# Substitutions in a minibinder against a DUF3368 domain-containing protein

The target was a DUF3368 domain-containing protein from Methanobacteriaceae.

Target sequence: MTLKIVDNTFISACLGEIDCINLLEISRSNYIISTTSEVHSETIAGFEGNLVDYAYENISIHPIDNDNYLELKEWLEDRYPQIDSGEISTFLLALLKFALEDKAYYYITDDNKMKKTILKLNNDPIFMDKLGINFDMNQFNVTGTIGFIKRLIDKNLISKDYIEPIIRNLEENGFYLTDKIKDYLRG

Starting binder sequence: NSLEERLKRQFRRLFGIDFDAFLEFLEERYGITKEQFLSAYESIDEKMEEIFEKAIDEFLEEGPDFFIQ

In silico complex, binder last:
């Protein structure tokens, strides 16, 4: 199964915002869903304990096996204070997993500030020196929550009968959906 | 392999944007040519980076949806 590194937004959508299907159970049946201990702590702070315990039966916390991880994370936090530390932690997990294992992993994020920062980091010689390993942005695979849901629909893992309920759930919970995004989901 | 080709893939993967369309928007809205963009990106020009981040946000809001994430 292919590994998906997820941020807090994806987990929150699964637990609180899309309730017409069990998105997390569908996802874990087809992919390895992984995050960081920092995102786990954010989930604990934002949801009831029994819901969190259930969710994390389906989400693994991957250890970050790099001696420089905390130093890199602190450097990024100081450099980019506008990005939540949980998001920085998921970016570093995805980057280190992809770079060290040379596998086609996906980072699921909806954070445009993080995405713009990723674009800058590819050219940052200080970051690349601190990272100490090869970083190739062309092999760093990113998708958002909507694109991931569309992939599940296209693979027939979500019934097309749920498309309209999913759209309604997303709008009710604050996702702005253009007509083009709705048509994209509908096929 | 060129910087331009890498940026085409990065803009698509990160933002779902057609890079050539973004460059046209950047020139029309800000008077910045492709060559100026590539040079500023490669040299890590902080003033131009602020402009580019703003332009990306504007294009995502106003531009065509090419590749939904």
């Amino acid at each position: 199964m292919t590994l998906k590194i997820v941020d807090n937004t994806f987990i929150s959508a699964c637990l609180g915002e899309i309730d017409c299907i069990n998105l997390l159970e569908i996802s874990r049946s087809n992919y390895i869903i992984s995050t960081t201990s920092e995102v786990h702590s954010e989930t604990i702070a934002g949801f009831e304990g029994n819901l969190v315990d259930y969710a994390y039966e389906n989400i693994s916390i991957h250890p970050i096996d790099n001696d420089n991880y905390l130093e890199l994370k602190e450097w990024l936090e100081d450099r980019y204070p506008q990005i939540d530390s949980g998001e920085i932690s998921t970016f570093l997990l995805a980057l280190l997993k992809f770079a060290l294992e040379d596998k086609a992993y996906y980072y699921i994020t909806d954070d445009n500030k993080m995405k713009k920062t990723i674009l800058k980091l590819n050219n940052d010689p200080i970051f690349m020196d601190k990272l100490g390993i090869n970083f190739d942005m062309n092999q760093f695979n990113v998708t958002g929550t909507i694109g991931f849901i569309k992939r599940l629909i296209d693979k027939n893992l979500i019934s097309k009968d749920y498309i309209e309920p999913i759209i309604r759930n997303l709008e009710e919970n604050g996702f702005y959906l253009t007509d083009k995004i709705k048509d994209y989901l509908r096929g | 392999n060129s910087l331009e080709e890498r940026l085409k893939r990065q803009f698509r993967r990160l933002f779902g944007i057609d890079f050539d369309a973004f460059l046209e928007f950047l020139e029309e809205r800000y008077g910045i040519t492709k060559e100026q963009f590539l040079s500023a990106y490669e040299s890590i020009d902080e003033k131009m980076e602020e402009i580019f981040e703003k332009a990306i946000d504007e294009f995502l809001e106003e531009g065509p949806d090419f590749f939904i994430q």

All structures and effects on binding reported here were computed rather than measured.

## 1. Design Y41Q/E53Q

Y41Q/E53Q underperformed the starting reference in silico by a wide margin and could not be placed reliably on the target. Binder Tyr41, in helix 3, had rested against and hydrogen-bonded with target Leu119 and Asn123, while Glu53, in helix 4, had formed a salt bridge with target Lys120. Losing the ring, the charge or both may have been responsible.

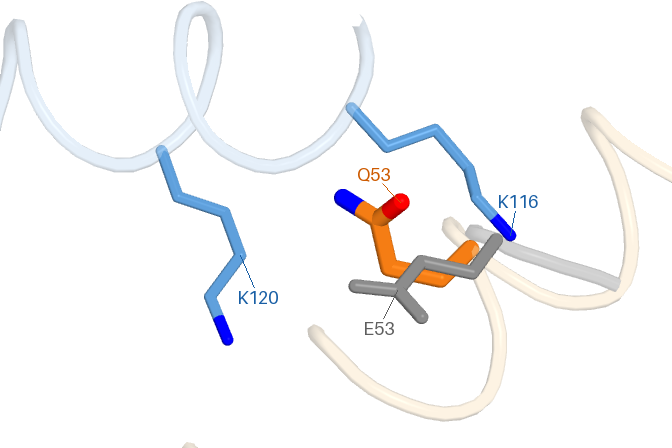
E53Q beside target Lys116 and Lys120, with the old side chain gray, the new one orange and target residues blue. The close-ups each come from a single predicted structure, whose polar contacts are dashed; the text goes by what most predictions agree on, which may be fewer bonds.

## 2. Design R6M/E53D

R6M/E53D outperformed the reference in silico and replaced it. In helix 1, Met6 settled against target Asn138, which arginine had only grazed. The shorter Asp53 kept its contact with target Lys116 and its salt bridge to Lys120, and binder Glu46 gained a bridge to target Arg79. Neither substitution could be credited alone.

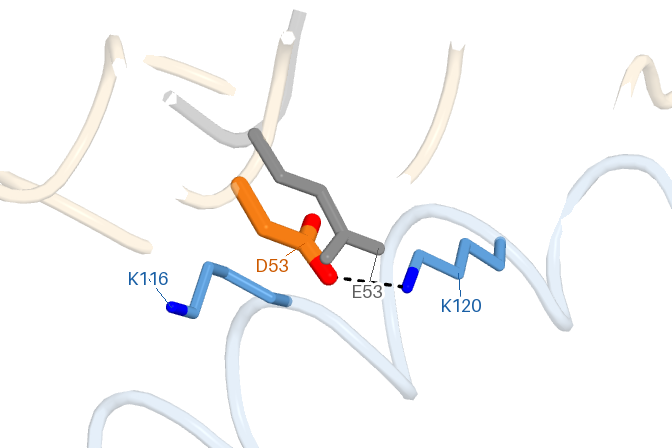
E53D with target Lys116 and Lys120.

## 3. Design M6L/L60K

With M6L/L60K, the design heavily underperformed in silico. Binder Leu6 loosened the contact with target Asn138. Lys60, in helix 4, gained a hydrogen bond to target Asn112, but a positive charge may have been unwelcome near this lysine-rich target helix.

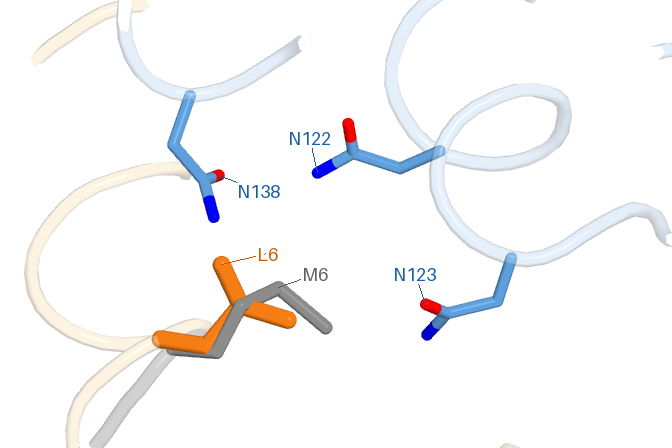
M6L with target Asn122, Asn123 and Asn138.

## 4. Design E49M/D53N/I56W/D57G

E49M/D53N/I56W/D57G greatly underperformed in silico, leaving the binding mode uncertain. All four binder positions had faced target Lys116 or Lys120, with Asp53 and Asp57 forming salt bridges. Removing three acids probably spoiled the charge match, and a bulky tryptophan and a helix-weakening glycine may have added to the cost.

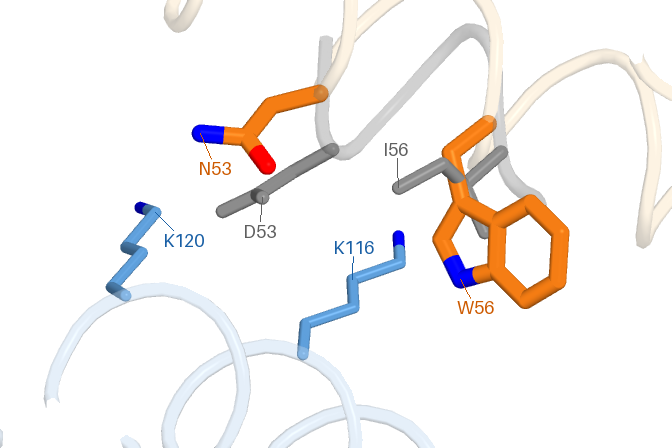
D53N and I56W with target Lys116 and Lys120.

## 5. Design L14P/E46Q/I68V

L14P/E46Q/I68V also underperformed severely in silico, with no dependable placement. Binder Leu14 had nestled among target Lys115, Ile118, Leu119 and Val142, and proline would likely distort helix 1 there. Gln46 lacked the charge that had paired with target Arg79, and Val68 shortened a tail residue that had met target Tyr184.

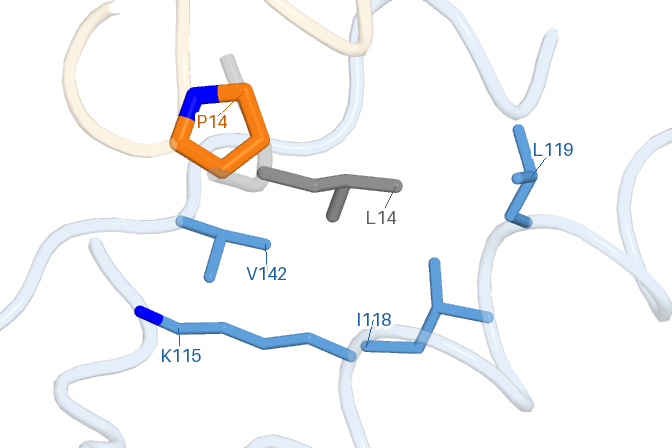
L14P, laid onto the earlier design's pose, with target Lys115, Ile118, Leu119 and Val142.

## 6. Design R13H/L14I

In silico, R13H/L14I underperformed by a large margin. Binder His13 added hydrogen bonds to target Asn141 and Val142, but Ile14 lost leucine's contact with Val142 and its backbone hydrogen bond to target Lys115. The Glu46 bridge to target Arg79 also disappeared. Isoleucine's branching near the backbone may have fitted this hydrophobic patch poorly.

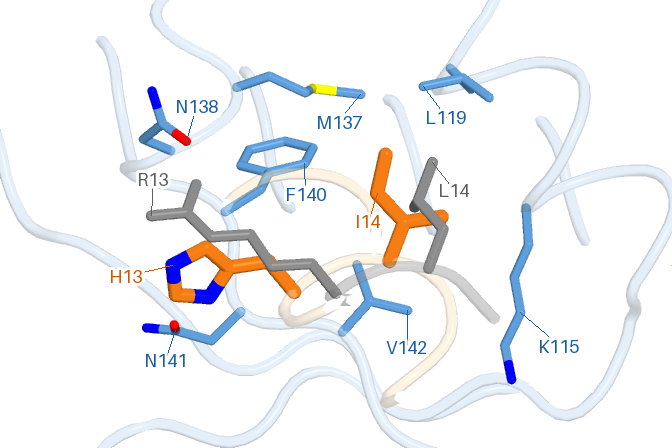
L14I and R13H with target Lys115, Leu119 and nearby residues including Asn141 and Val142.

## 7. Design R13Y/L14R

R13Y/L14R strongly underperformed in silico and gave no trustworthy complex. Binder Arg13 had made only slight contact, so the likelier cause was the charge that Arg14 brought to the patch around target Ile118 and Leu119.

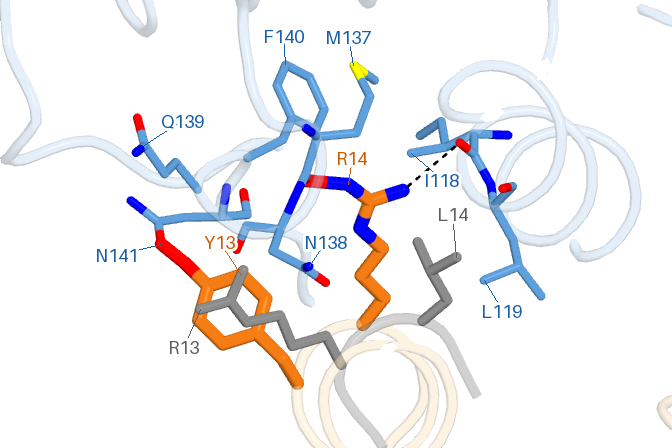
L14R and R13Y with target Ile118, Leu119 and Met137 through Asn141.

## 8. Design R13N/I44Q/Q69N

R13N/I44Q/Q69N outperformed in silico and became the reference. Binder Asn13 and the terminal Asn69 made only light contacts around target Val142, and Gln44, in a loop, gave up isoleucine's firmer contact with target Pro125. Binder Met6 and Arg9 came to rest against target Asn122 and Asn138, respectively. The substituted residues' own contacts did not explain the gain.

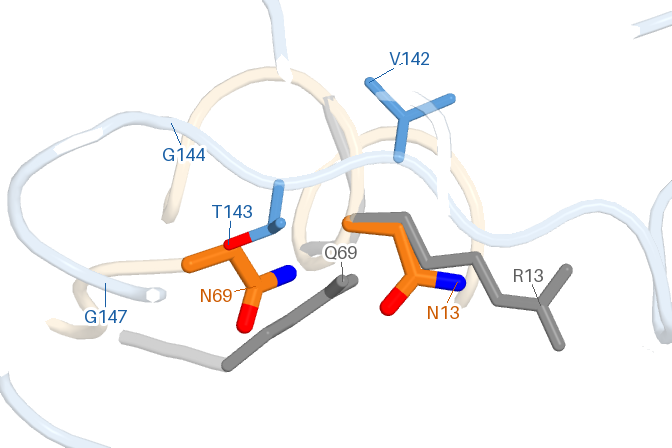
Q69N and R13N with target Val142, Thr143, Gly144 and Gly147, the old binder laid onto the new pose.

## 9. Design Q10M/R12K/S43T/E49Y

Q10M/R12K/S43T/E49Y outperformed the reference in silico and was carried forward. Where binder Gln10 had skimmed the surface, Met10 lay against target Leu119, Asn122 and Met137 and made a backbone hydrogen bond to Asn138. Tyr49 kept the contact with target Lys120, while positions 12 and 43 had no lasting contacts. Better hydrophobic packing at position 10 was a plausible cause, though it was not isolated.

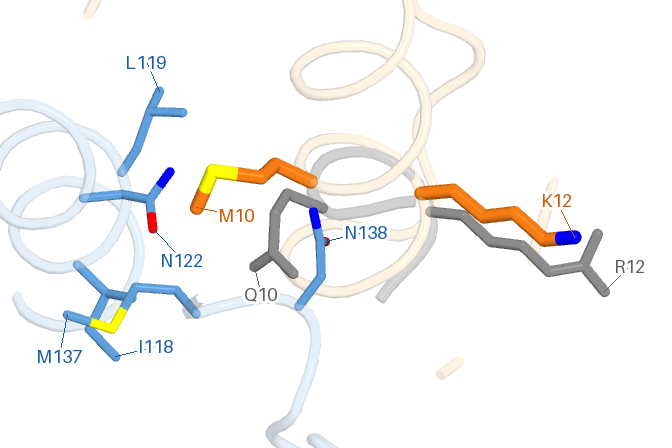
Q10M and R12K with target Ile118, Leu119, Asn122, Met137 and Asn138.

## 10. Design F11W/L60K/E61D/I68M

F11W/L60K/E61D/I68M underperformed the new reference in silico by a wide margin. The binder shifted, losing the backbone hydrogen bonds of Met10 and Leu14. Trp11 still met target Leu119, but Asp61 lost a faint contact and Met68 gave up isoleucine's packing against target Ile181 and Tyr184. Lys60 sat close to target Lys115, suggesting repulsion.

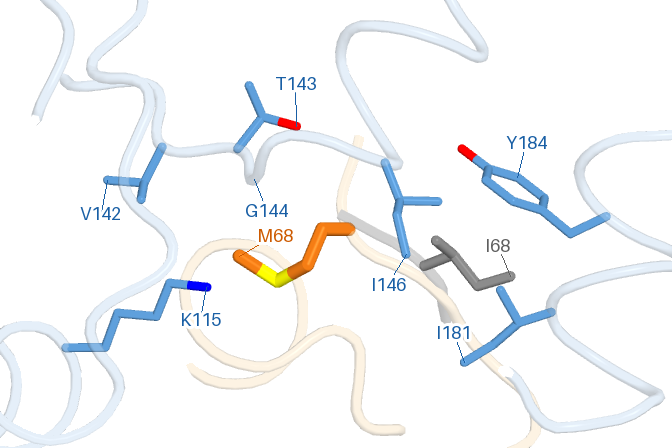
I68M with target residues including Val142, Ile146, Ile181 and Tyr184.

## 11. Design L7M/L14W/D57Q/D65V

L7M/L14W/D57Q/D65V underperformed in silico. Binder Trp14 reached more of the target, including Tyr107, Met137 and Phe140, while Met7 and Val65 pressed against target Leu119 and Lys180, respectively. However, Gln57 reduced the salt bridge with target Lys116 to a hydrogen bond, and binder Tyr41 lost its hydrogen bonds. These losses may have outweighed the added packing.

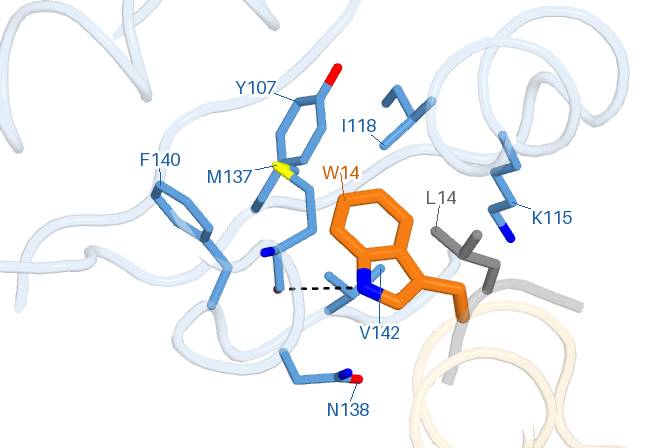
L14W with target residues including Tyr107, Ile118, Met137, Phe140 and Val142.

## 12. Design E46L/D53E/D57N/I68V

The E46L/D53E/D57N/I68V design greatly underperformed in silico. Binder Glu53 preserved the bridge to target Lys120, but Leu46 lost the one to Arg79 and Asn57 offered Lys116 only a hydrogen bond. Val68 retained target Tyr184 but no longer reached Ile181. The two missing salt bridges were a likely cost.

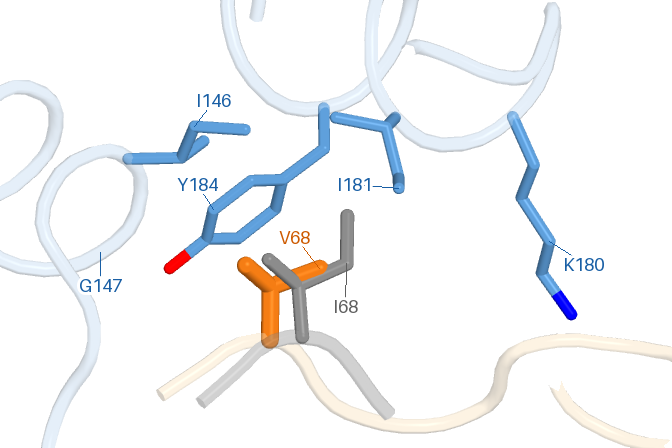
I68V with target Ile146, Gly147, Lys180, Ile181 and Tyr184.

## 13. Design M6T/R9L/D53Y/D57N

M6T/R9L/D53Y/D57N underperformed badly in silico. Binder Thr6 remained peripheral and Leu9 gained contact with target Asn138. Tyr53 and Asn57 still met target Lys116, but both positions lost their salt bridges, and binder Glu46 switched from target Arg79 to Lys120. Neutral side chains again seemed poor replacements for the aspartates.

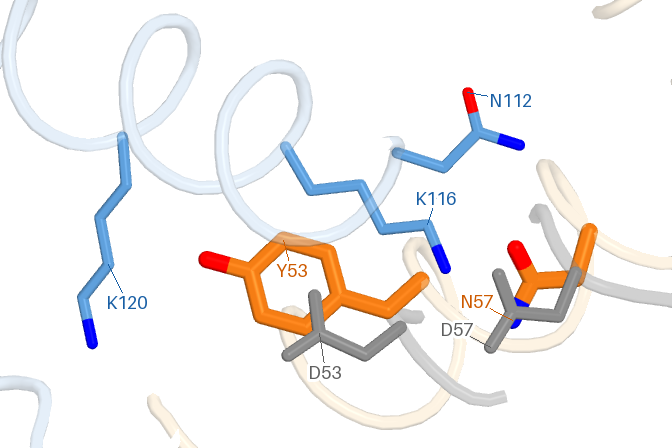
D53Y and D57N with target Asn112, Lys116 and Lys120.

## 14. Design F25Y/K47E

F25Y/K47E performed about level with the reference in silico and was not kept. Neither binder position, in helices 2 and 4, held a persistent target contact before or after, consistent with the lack of effect.

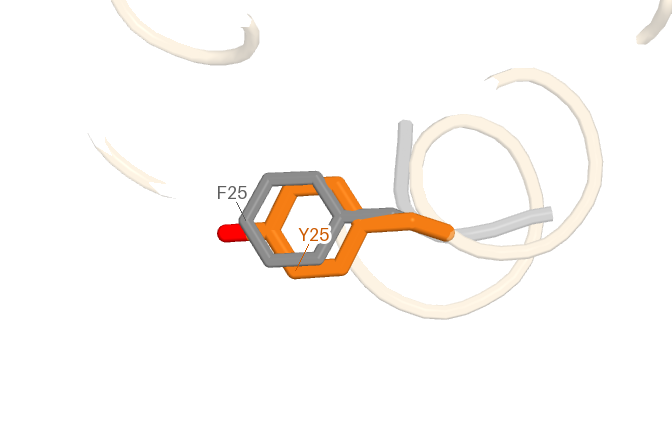
F25Y, with no target residue close enough to be drawn.

## 15. Design M6L/L14A/D65N

M6L/L14A/D65N underperformed in silico. Binder Leu6 made fuller contact around target Asn138, and Asn65 stayed marginal. Ala14 kept the backbone hydrogen bond to target Lys115 but fell short of Ile118 and Leu119, probably leaving the patch underfilled. Binder Met10 and Tyr41 each lost a hydrogen bond as well.

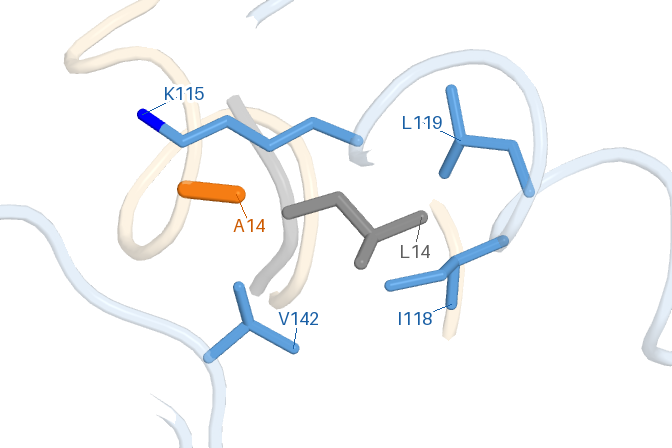
L14A with target Lys115, Ile118, Leu119 and Val142.

## 16. Design N13Q/Q44I/D53E/N69Q

In silico, N13Q/Q44I/D53E/N69Q underperformed the reference. In the reference model, binder Asn13, Gln44 and Asn69 had hydrogen-bonded to the target backbone at Phe140, Asn123 and Gly144, respectively. All three bonds were lost, although Ile44 regained target Pro125 and Gln69 bonded to target Thr143. Glu53 lost the bridge to target Lys120, so side-chain length may have mattered alongside charge.

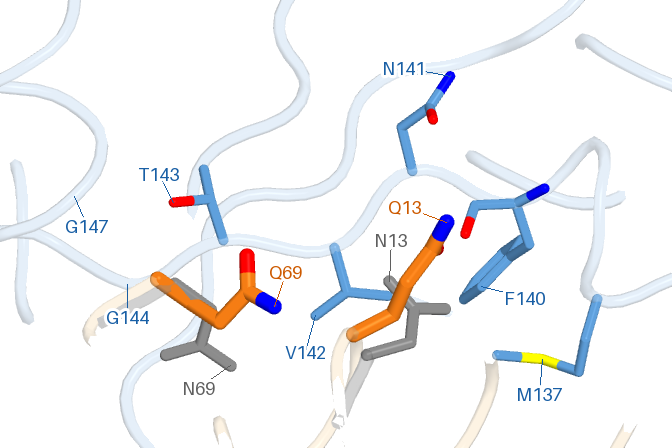
N69Q and N13Q with target residues including Phe140, Thr143 and Gly144.

## 17. Design R9N/Q44F/L60Y/I68D

R9N/Q44F/L60Y/I68D underperformed in silico by a large margin. Binder Asn9 and Tyr60 remained at the fringe, and Phe44 traded a hydrogen bond for packing around target Asn123 and Pro125. Asp68 lost hold of target Ile181 and Tyr184, as might be expected of a charge facing a hydrophobic surface.

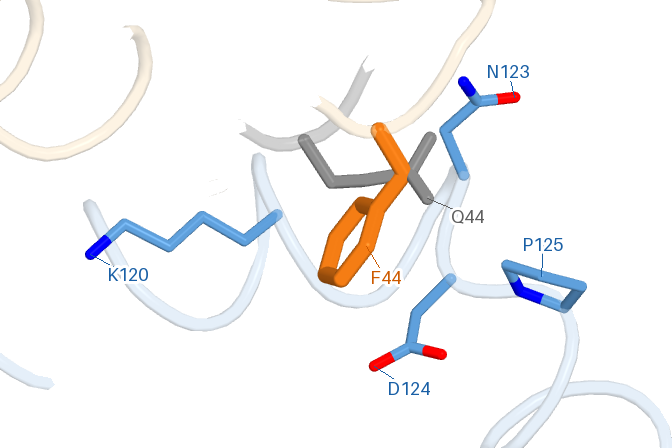
Q44F with target Lys120, Asn123, Asp124 and Pro125.

## 18. Design E46F/D57E/I68L

E46F/D57E/I68L underperformed in silico. Binder Glu57 kept the bridge to target Lys116, and Leu68 stayed against target Tyr184 while exchanging Ile181 for Ile146 and Gly147. Phe46 forfeited the bridge to target Arg79, the clearest loss, though not one tested alone.

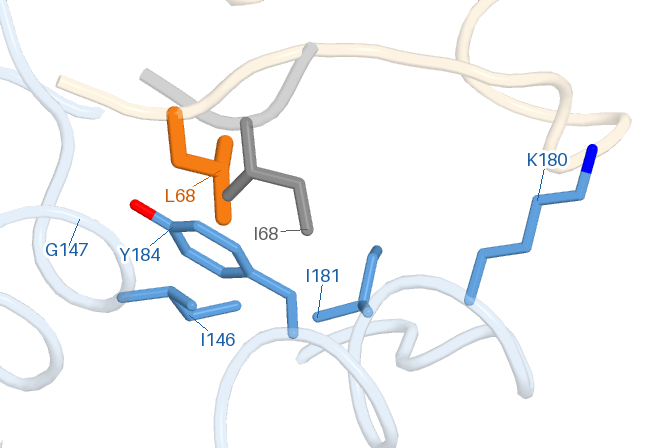
I68L with target Ile146, Gly147, Lys180, Ile181 and Tyr184.

## The best design

Design 9 was the best overall, carrying R6M/Q10M/R12K/R13N/S43T/I44Q/E49Y/E53D/Q69N. It far outperformed the starting binder in silico, and its interface was predicted with confidence.

Final binder sequence: NSLEEMLKRMFKNLFGIDFDAFLEFLEERYGITKEQFLSAYETQDEKMYEIFDKAIDEFLEEGPDFFIN

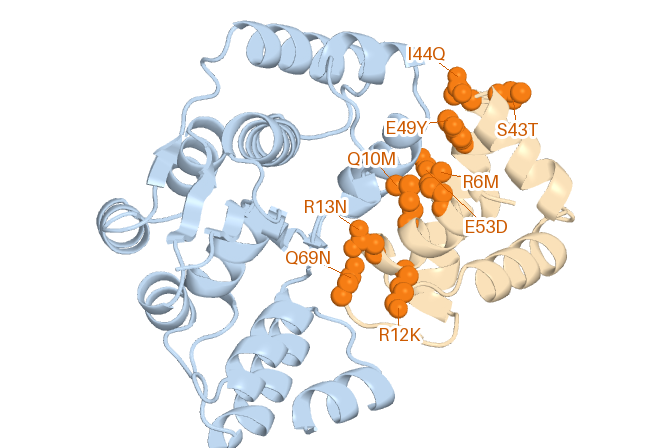
The final complex, with the target pale blue, the binder pale orange and side chains that differ from the start as orange spheres.

## What this target wants from a binder

Substitutions always came in groups, so preferences at single positions were inferred. The predictions favored a hydrophobic face on binder helix 1, with Met10, Phe11, Leu14 and Phe15 covering the target from Lys115 to Leu119 and across to Met137. Every design that replaced Leu14 underperformed, whether the new residue was smaller, larger, differently branched or charged.

On helix 4, they favored acids opposite the target's basic residues: Glu46 for Arg79, Asp53 for Lys120 and Asp57 for Lys116, with Tyr49 and Ile56 lying along the two lysines. Binder Tyr41 supplied packing and hydrogen bonds at target Leu119 and Asn123, and Ile68 anchored the tail on target Ile181 and Tyr184. Amide-bearing residues at binder positions 13, 44 and 69 accompanied hydrogen bonds to the target backbone.

The predictions argued against neutralizing the three acids, placing lysine at position 60, or replacing Leu14 or Ile68. New contacts elsewhere did not make up for those changes.